The surface that the binder covered on CheD, a bacterial chemoreceptor glutamine deamidase, was built largely from loops, bordered by strands and helices. It mixed hydrophobic side chains with exposed backbone and several charged residues. The binder was a 66-residue miniprotein with two helices joined by a loop.

Target sequence: MEVSLKLLQTWVGKEKIKIEKVATGMAIIIWDPFARRCAATHFFSSDESRVEEKIRELLNALGVKDHDFEKLRVKLAGGADVAGLQIGKKFSAAVVNAIRKLKLPVGGYDIGGNVTRTVSFDPVTGRCVISYLIGGQREI

Starting binder: MTLEEAEAELELEDAVNYMRARVIQLKRRGIEKDPEDGITLEEAEELLRELERALREFRRRRRRRR

A model of the two together, with the target as the first chain:
């Protein structure tokens, strides 16, 4: 069964997930490979502290303690640079900075560009596929 | 207007609409902090303002490209 995340929704579970129409916003997926679960959101903020709070919400939903963060893998996608604006870059920078501050391991990313993405993730396998609105896909 | 620009505007519009509805619900319930996800009214209002500014900037750029 596949769950399609709505914008700004937080999800935690073992189901395959899909995050559609990721443009300037950020898809953030925190994967626990041992529990075969993930927490995910499609989020928007240039405020690093607000992003950190959202990421901690995801971590709390997974029930993961600070000393276990190194076992996680984060998948990031989005932050498109559209129409010559830096809105997507600001959103992605805030996310990257928060992830680094929390010392969360990044397992894959696909950030920036003038593209709209759909992100598919399977918590059982860790397979994360990015599909582009204009066609094509890649695994991260 | 390109397809990617249209999708980016729609994404921002959806985010603004979501947060507007969220702020309205928090005010109606008289809730300072939502027990389900922990967002405060102040935090929701700040995020809404950020998103509204982003959408206005996007729309302004589009008008200048005519």
């Amino acid at each position: 069964m596949e769950v399609s995340l709505k914008l700004l929704q937080t999800w935690v579970g073992k189901e395959k997930i899909k995050i559609e129409k990721v443009a300037t916003g950020m898809a953030i997926i925190i994967w626990d490979p041992f529990a075969r679960r993930c927490a995910a959101t499609h989020f928007f903020s240039s405020d690093e502290s607000r992003v950190e709070e959202k990421i901690r919400e995801l971590l709390n939903a997974l029930g993961v303690k600070d000393h276990d963060f190194e076992k996680l893998r984060v998948k990031l996608a989005g932050g498109a640079d559209v129409a010559g604006l830096q809105i997507g870059k600001k959103f992605s920078a805030a996310v990257v900075n928060a992830i680094r501050k929390l010392k969360l391991p990044v397992g894959g990313y696909d950030i920036g560009g003038n593209v709209t993405r759909t992100v598919s993730f399977d918590p059982v396998t860790g397979r994360c596929v990015i599909s582009y609105l204009i066609g094509g896909q890649r695994e991260i | 207007m390109t397809l990617e620009e249209a999708e980016a505007e729609l994404e921002l519009e959806d985010a603004v609409n979501y947060m507007r509805a969220r702020v309205i619900q928090l005010k109606r319930r008289g809730i300072e902090k939502d027990p389900e996800d922990g967002i405060t009214l102040e935090e929701a209002e700040e995020l809404l303002r950020e998103l509204e500014r982003a959408l206005r900037e996007f729309r302004r750029r589009r008008r200048r490209r005519r």

All structures were computed, and each change in binding reflects how a predictive model judged the variant's interface, not a measurement. Each candidate was made from, and compared with, the best design so far, called the reference. Substitutions always refer to the binder.

Ala54Gln greatly underperformed the starting design in silico. Ala54, in the second helix, had rested against target Ile87, whereas the glutamine variant had no reliable pose. A polar amide may have been a poor partner for this hydrophobic spot.

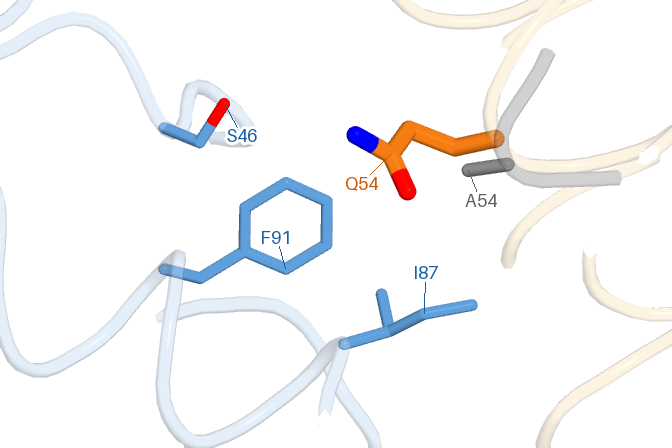
Ala54Gln near target Ser46, Ile87 and Phe91, with the old side chain gray, the new one orange and target residues blue. These views use one predicted model apiece and draw its polar contacts as dashes; the text counts only contacts that most of the models share.

Glu11Lys/Ala54Met also sharply reduced predicted binding. Glu11, in the first helix, had hydrogen-bonded to the target backbone at Ala23, Thr24 and Gly25 and to the Thr24 and His42 side chains. Backbone NH groups suit a carboxylate, and lysine cannot accept their hydrogen bonds. This was a plausible cause, but the complex could not be placed with confidence, and the effect of Met54 was not separable.

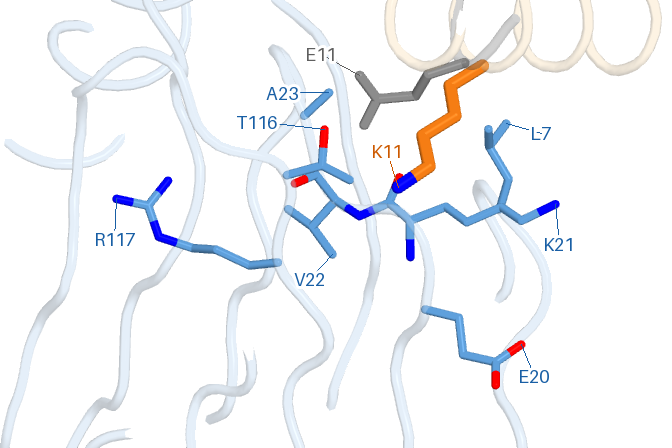
Glu11Lys, with the variant laid onto the earlier pose, near target Lys21, Val22 and Ala23.

With Glu7Val/Arg66Gln, predicted binding was essentially unchanged, and neither substitution was kept. Valine preserved the first helix's packing against target Thr116 and Leu133 and also reached Lys21. Position 66, at the binder's tail, made no lasting contact in either form.

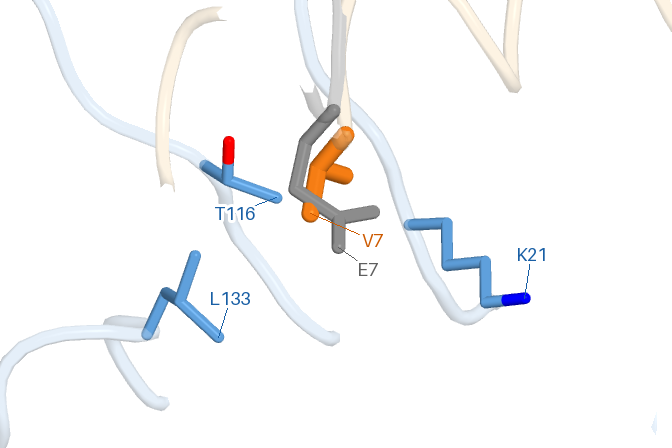
Glu7Val beside target Lys21, Thr116 and Leu133.

Ile39Met outperformed the starting design in silico and became the reference. Neither residue at this loop position touched the target steadily, so the contacts did not explain the gain.

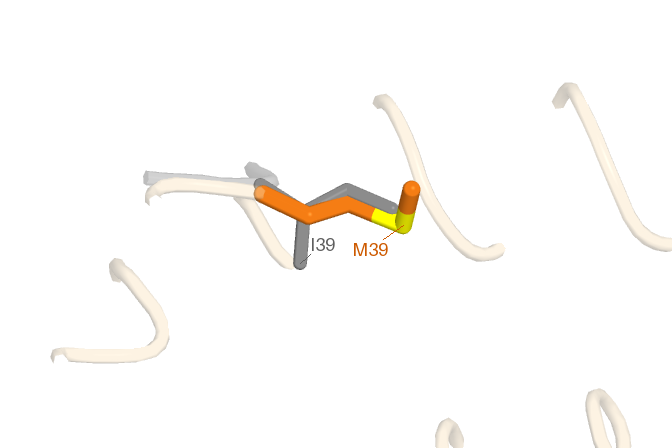
Ile39Met, with no target residue close enough to be drawn.

Glu11Asp caused a steep fall in predicted binding. No dependable pose remained, although the charge was conserved. Aspartate is one methylene shorter, which suggested that the carboxylate needed glutamate's reach to meet target His42 and the Ala23–Gly25 backbone.

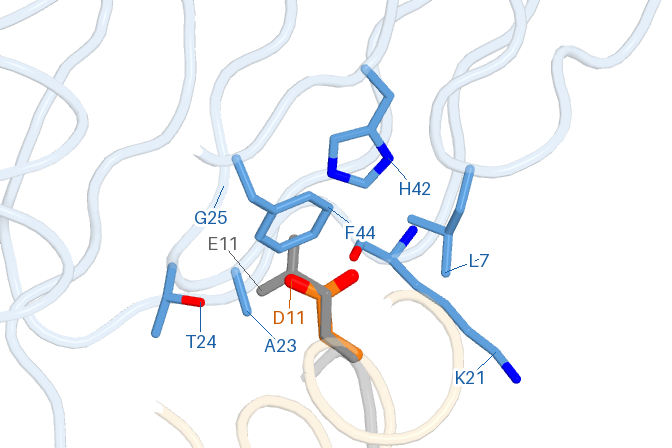
Glu11Asp near target Ala23, Thr24, Gly25, His42 and Phe44.

Ala54Phe improved predicted binding and was carried forward. Where alanine had met only target Ile87, the ring also lay against Ser46, Lys90 and Phe91. The site evidently had room for a large side chain, so glutamine's earlier loss more likely reflected polarity than bulk.

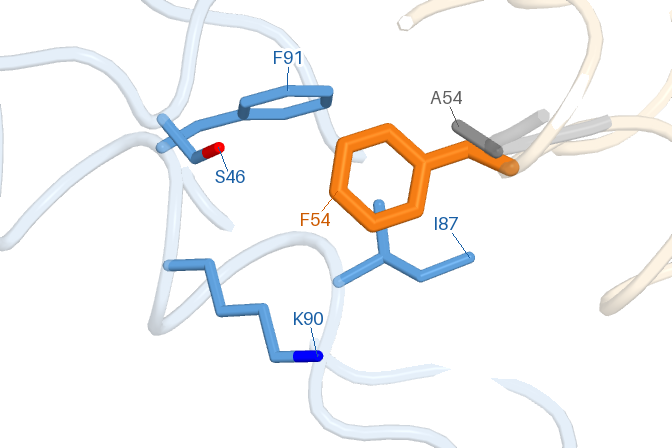
Ala54Phe among target Ser46, Ile87, Lys90 and Phe91.

Glu5Asp/Phe58Val outperformed the reference in silico and replaced it. Asp5, in the first helix, kept its packing on target Val82 and Ala83 and added a hydrogen bond to the Ala83 backbone. In the second helix, Val58 retained only Val82, giving up phenylalanine's contacts with Ala83, Leu85 and Ile87, while binder Arg61 gained a hydrogen bond to the Ala83 backbone. Polar contacts with this loop may have outweighed the lost packing, but neither substitution was tested alone.

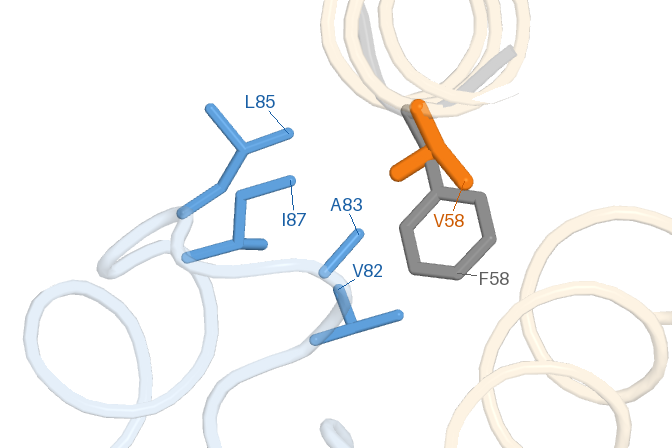
Phe58Val beside target Val82, Ala83, Leu85 and Ile87.

Predicted binding dropped heavily with Ala15Leu. Ala15 had sat against target Phe44, one helical turn from binder Glu11, and the leucine variant yielded no trustworthy pose. The larger side chain probably prevented the first helix from approaching closely.

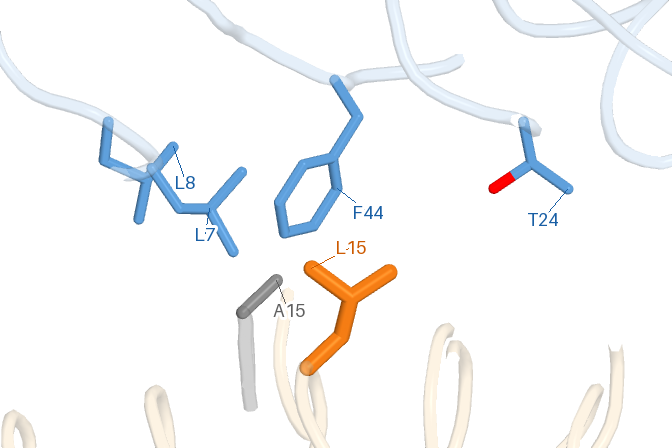
Ala15Leu near target Leu7, Leu8, Thr24 and Phe44.

Glu11Lys/Ala15Leu likewise fell far below the reference in silico. It removed both the hydrogen-bonding carboxylate and the small residue facing target Phe44, and the binder's position was again uncertain. Leu15 alone had been enough for such a loss, so little could be inferred about lysine.

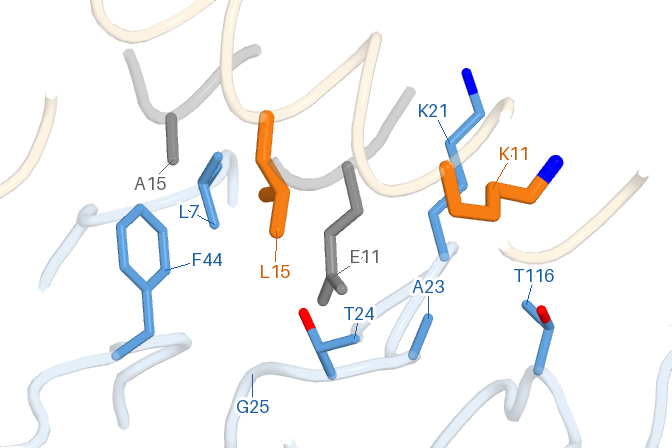
Glu11Lys/Ala15Leu near target Ala23, Thr24, Gly25 and Phe44.

Glu43Asp/Phe54Leu reduced predicted binding. Position 43, in the second helix, still held a negative charge near target Glu53. Leu54 kept target Ile87 and Phe91 but no longer reached Ser46 or Lys90. The smaller contact area was the likelier cause, though the pairing left this unproven.

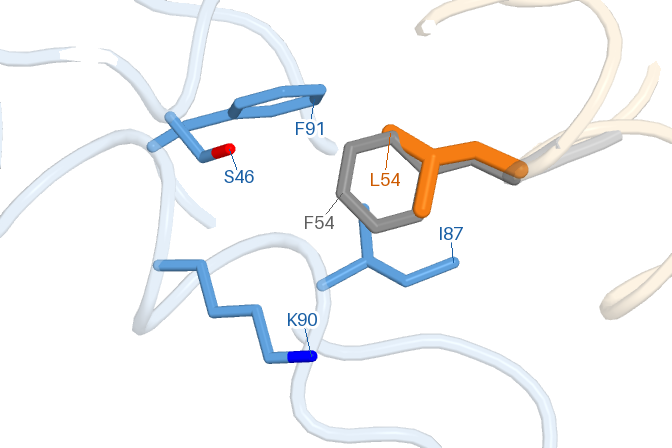
Phe54Leu among target Ser46, Ile87, Lys90 and Phe91.

For Asp37Met/Gly38Asn, predicted binding was improved, and both loop substitutions entered the reference. Asp37 had only grazed target Lys54 and Glu57. Met37 packed against target Leu8 and formed a backbone hydrogen bond with Lys54, while Asn38 brushed Glu57, where glycine had made no stable contact. Binder Met39 now met target Phe43, and Glu11 added Val22. The loop seemed to have joined the interface, although the credit could not be divided.

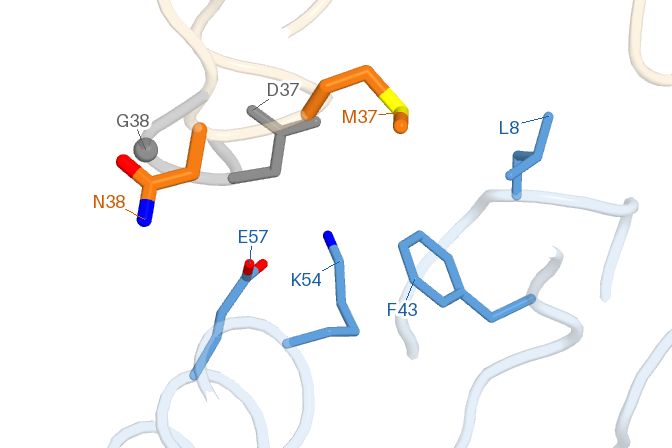
Asp37Met/Gly38Asn near target Leu8, Phe43, Lys54 and Glu57.

Leu3Pro/Glu57Ala left predicted binding about level and was not adopted. Near the start of the first helix, proline weakened the contact with target Leu133. In the second, Glu57 had only skimmed target Leu85 and Ile87, and alanine still skimmed Leu85. Binder Glu7 lost Leu133 and Arg65 lost its hydrogen bond to the target's Ala83 backbone, apparently at little cost.

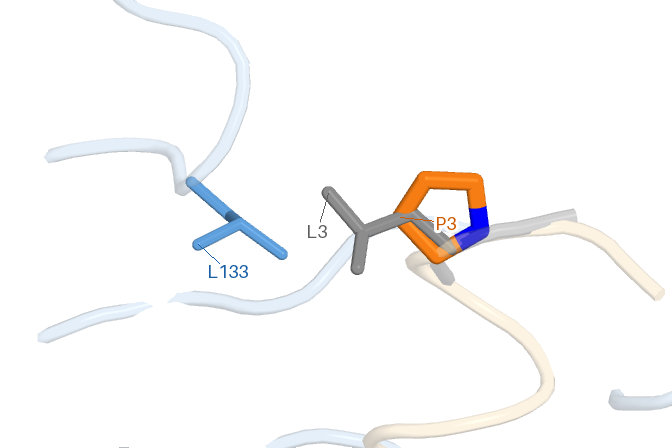
Leu3Pro beside target Leu133.

Asp5Val/Phe54Leu underperformed by a wide margin in silico. Asp5 had hydrogen-bonded to target Asn114 and the Ala83 backbone, whereas valine, which has no polar side-chain group, made no persistent contact. Leu54 again lost target Ser46 and Lys90. The drop exceeded that of the earlier Leu54 candidate, which pointed to a role for Asp5, although the other residues also differed.

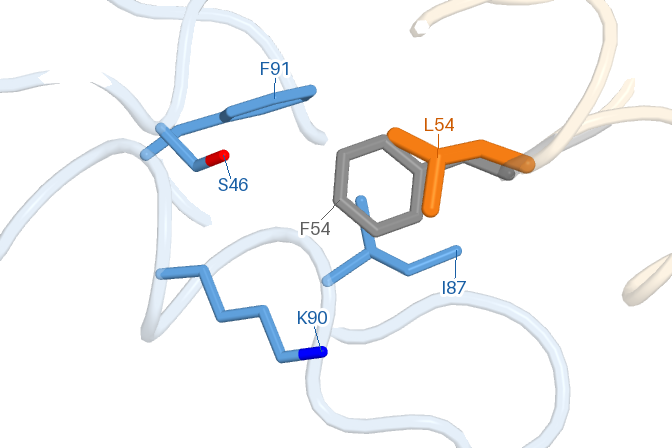
Phe54Leu, made together with Asp5Val, near target Ser46, Ile87, Lys90 and Phe91.

Tyr18Phe made no appreciable difference to predicted binding, and tyrosine stayed. Both rings packed from the first helix onto target Leu8, suggesting that the hydroxyl contributed little.

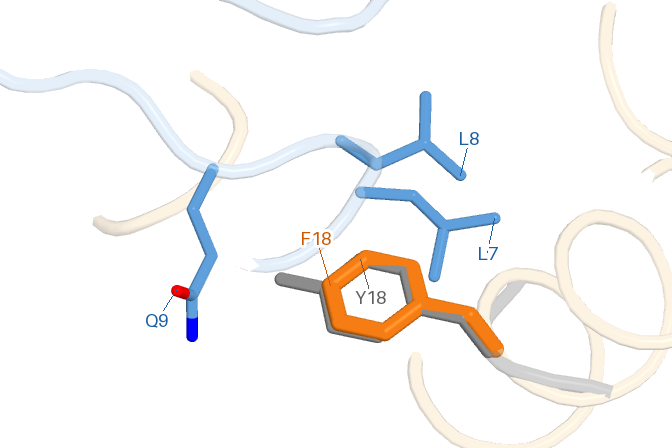
Tyr18Phe beside target Leu7, Leu8 and Gln9.

Glu7Val, this time alone, roughly matched the reference in silico and was set aside. Valine kept target Thr116 but lost Leu133, and binder Asp5 lost its packing on target Ala83. As before, the charge at position 7 appeared dispensable.

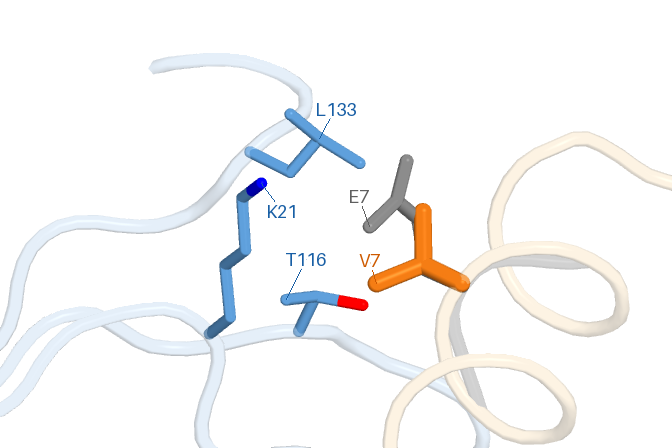
Glu7Val near target Lys21, Thr116 and Leu133.

With Glu11Asn/Phe54Val, predicted binding was severely reduced. The shorter, neutral Asn11 touched target Ala23 and hydrogen-bonded to the Lys21 backbone, but lost glutamate's bonds to His42 and the Ala23–Gly25 backbone. Val54 reached only target Ile87. Both sites had been stripped of contacts, and either could have contributed.

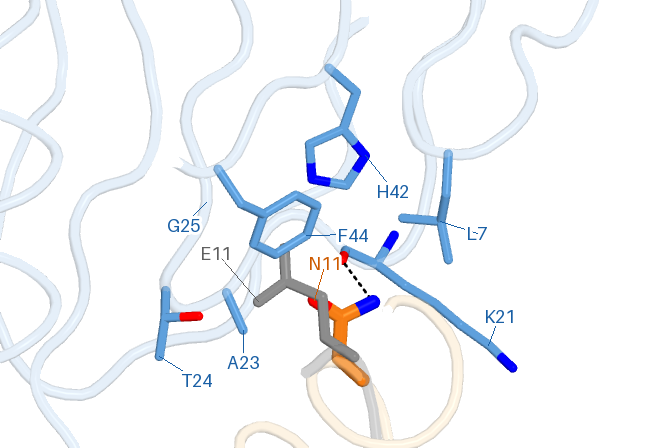
Glu11Asn near target Lys21, Ala23, Thr24, Gly25 and His42.

The best design overall therefore carried Glu5Asp/Asp37Met/Gly38Asn/Ile39Met/Ala54Phe/Phe58Val. It far outperformed the starting design in silico, and its interface was modelled with confidence.

Final binder: MTLEDAEAELELEDAVNYMRARVIQLKRRGIEKDPEMNMTLEEAEELLRELERFLREVRRRRRRRR

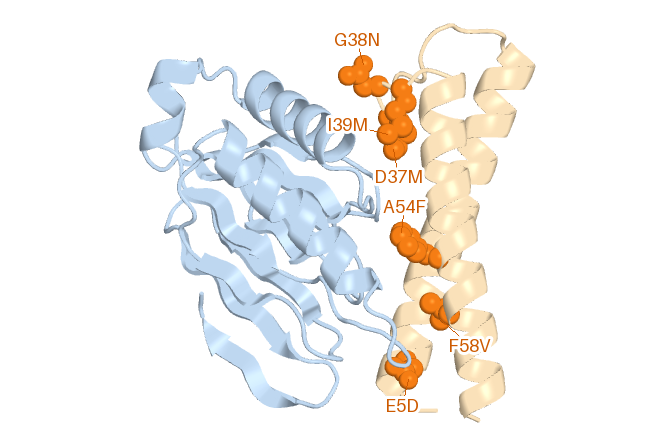
The whole final complex, with the target pale blue, the binder pale orange and side chains that differ from the start as orange spheres.

Taken together, the predictions favored a binder with glutamate at position 11, reaching target His42 and the Ala23–Gly25 backbone, and a small residue at 15 against target Phe44. Position 54 did best with a large aromatic ring spanning target Ser46, Ile87, Lys90 and Phe91. Methionine was favored at 39 and, with Asn38, at 37, where the binder's loop came to rest on target Phe43 and Leu8. Aspartate at 5, hydrogen-bonded to target Ala83 and Asn114, was favored in company with Val58.

Binder Glu4 bonded to target Thr116, and Glu46 and Glu50 formed salt bridges with target Arg50, but their importance went untested. Positions 3, 7, 18, 57 and 66 tolerated the substitutions tried. The predictions argued against shortening Glu11, adding bulk at 15 or placing a polar amide at 54. On the evidence of paired substitutions, they also argued against removing or reversing the charge at 11, placing valine at 5, or trading Phe54 for a smaller aliphatic side chain.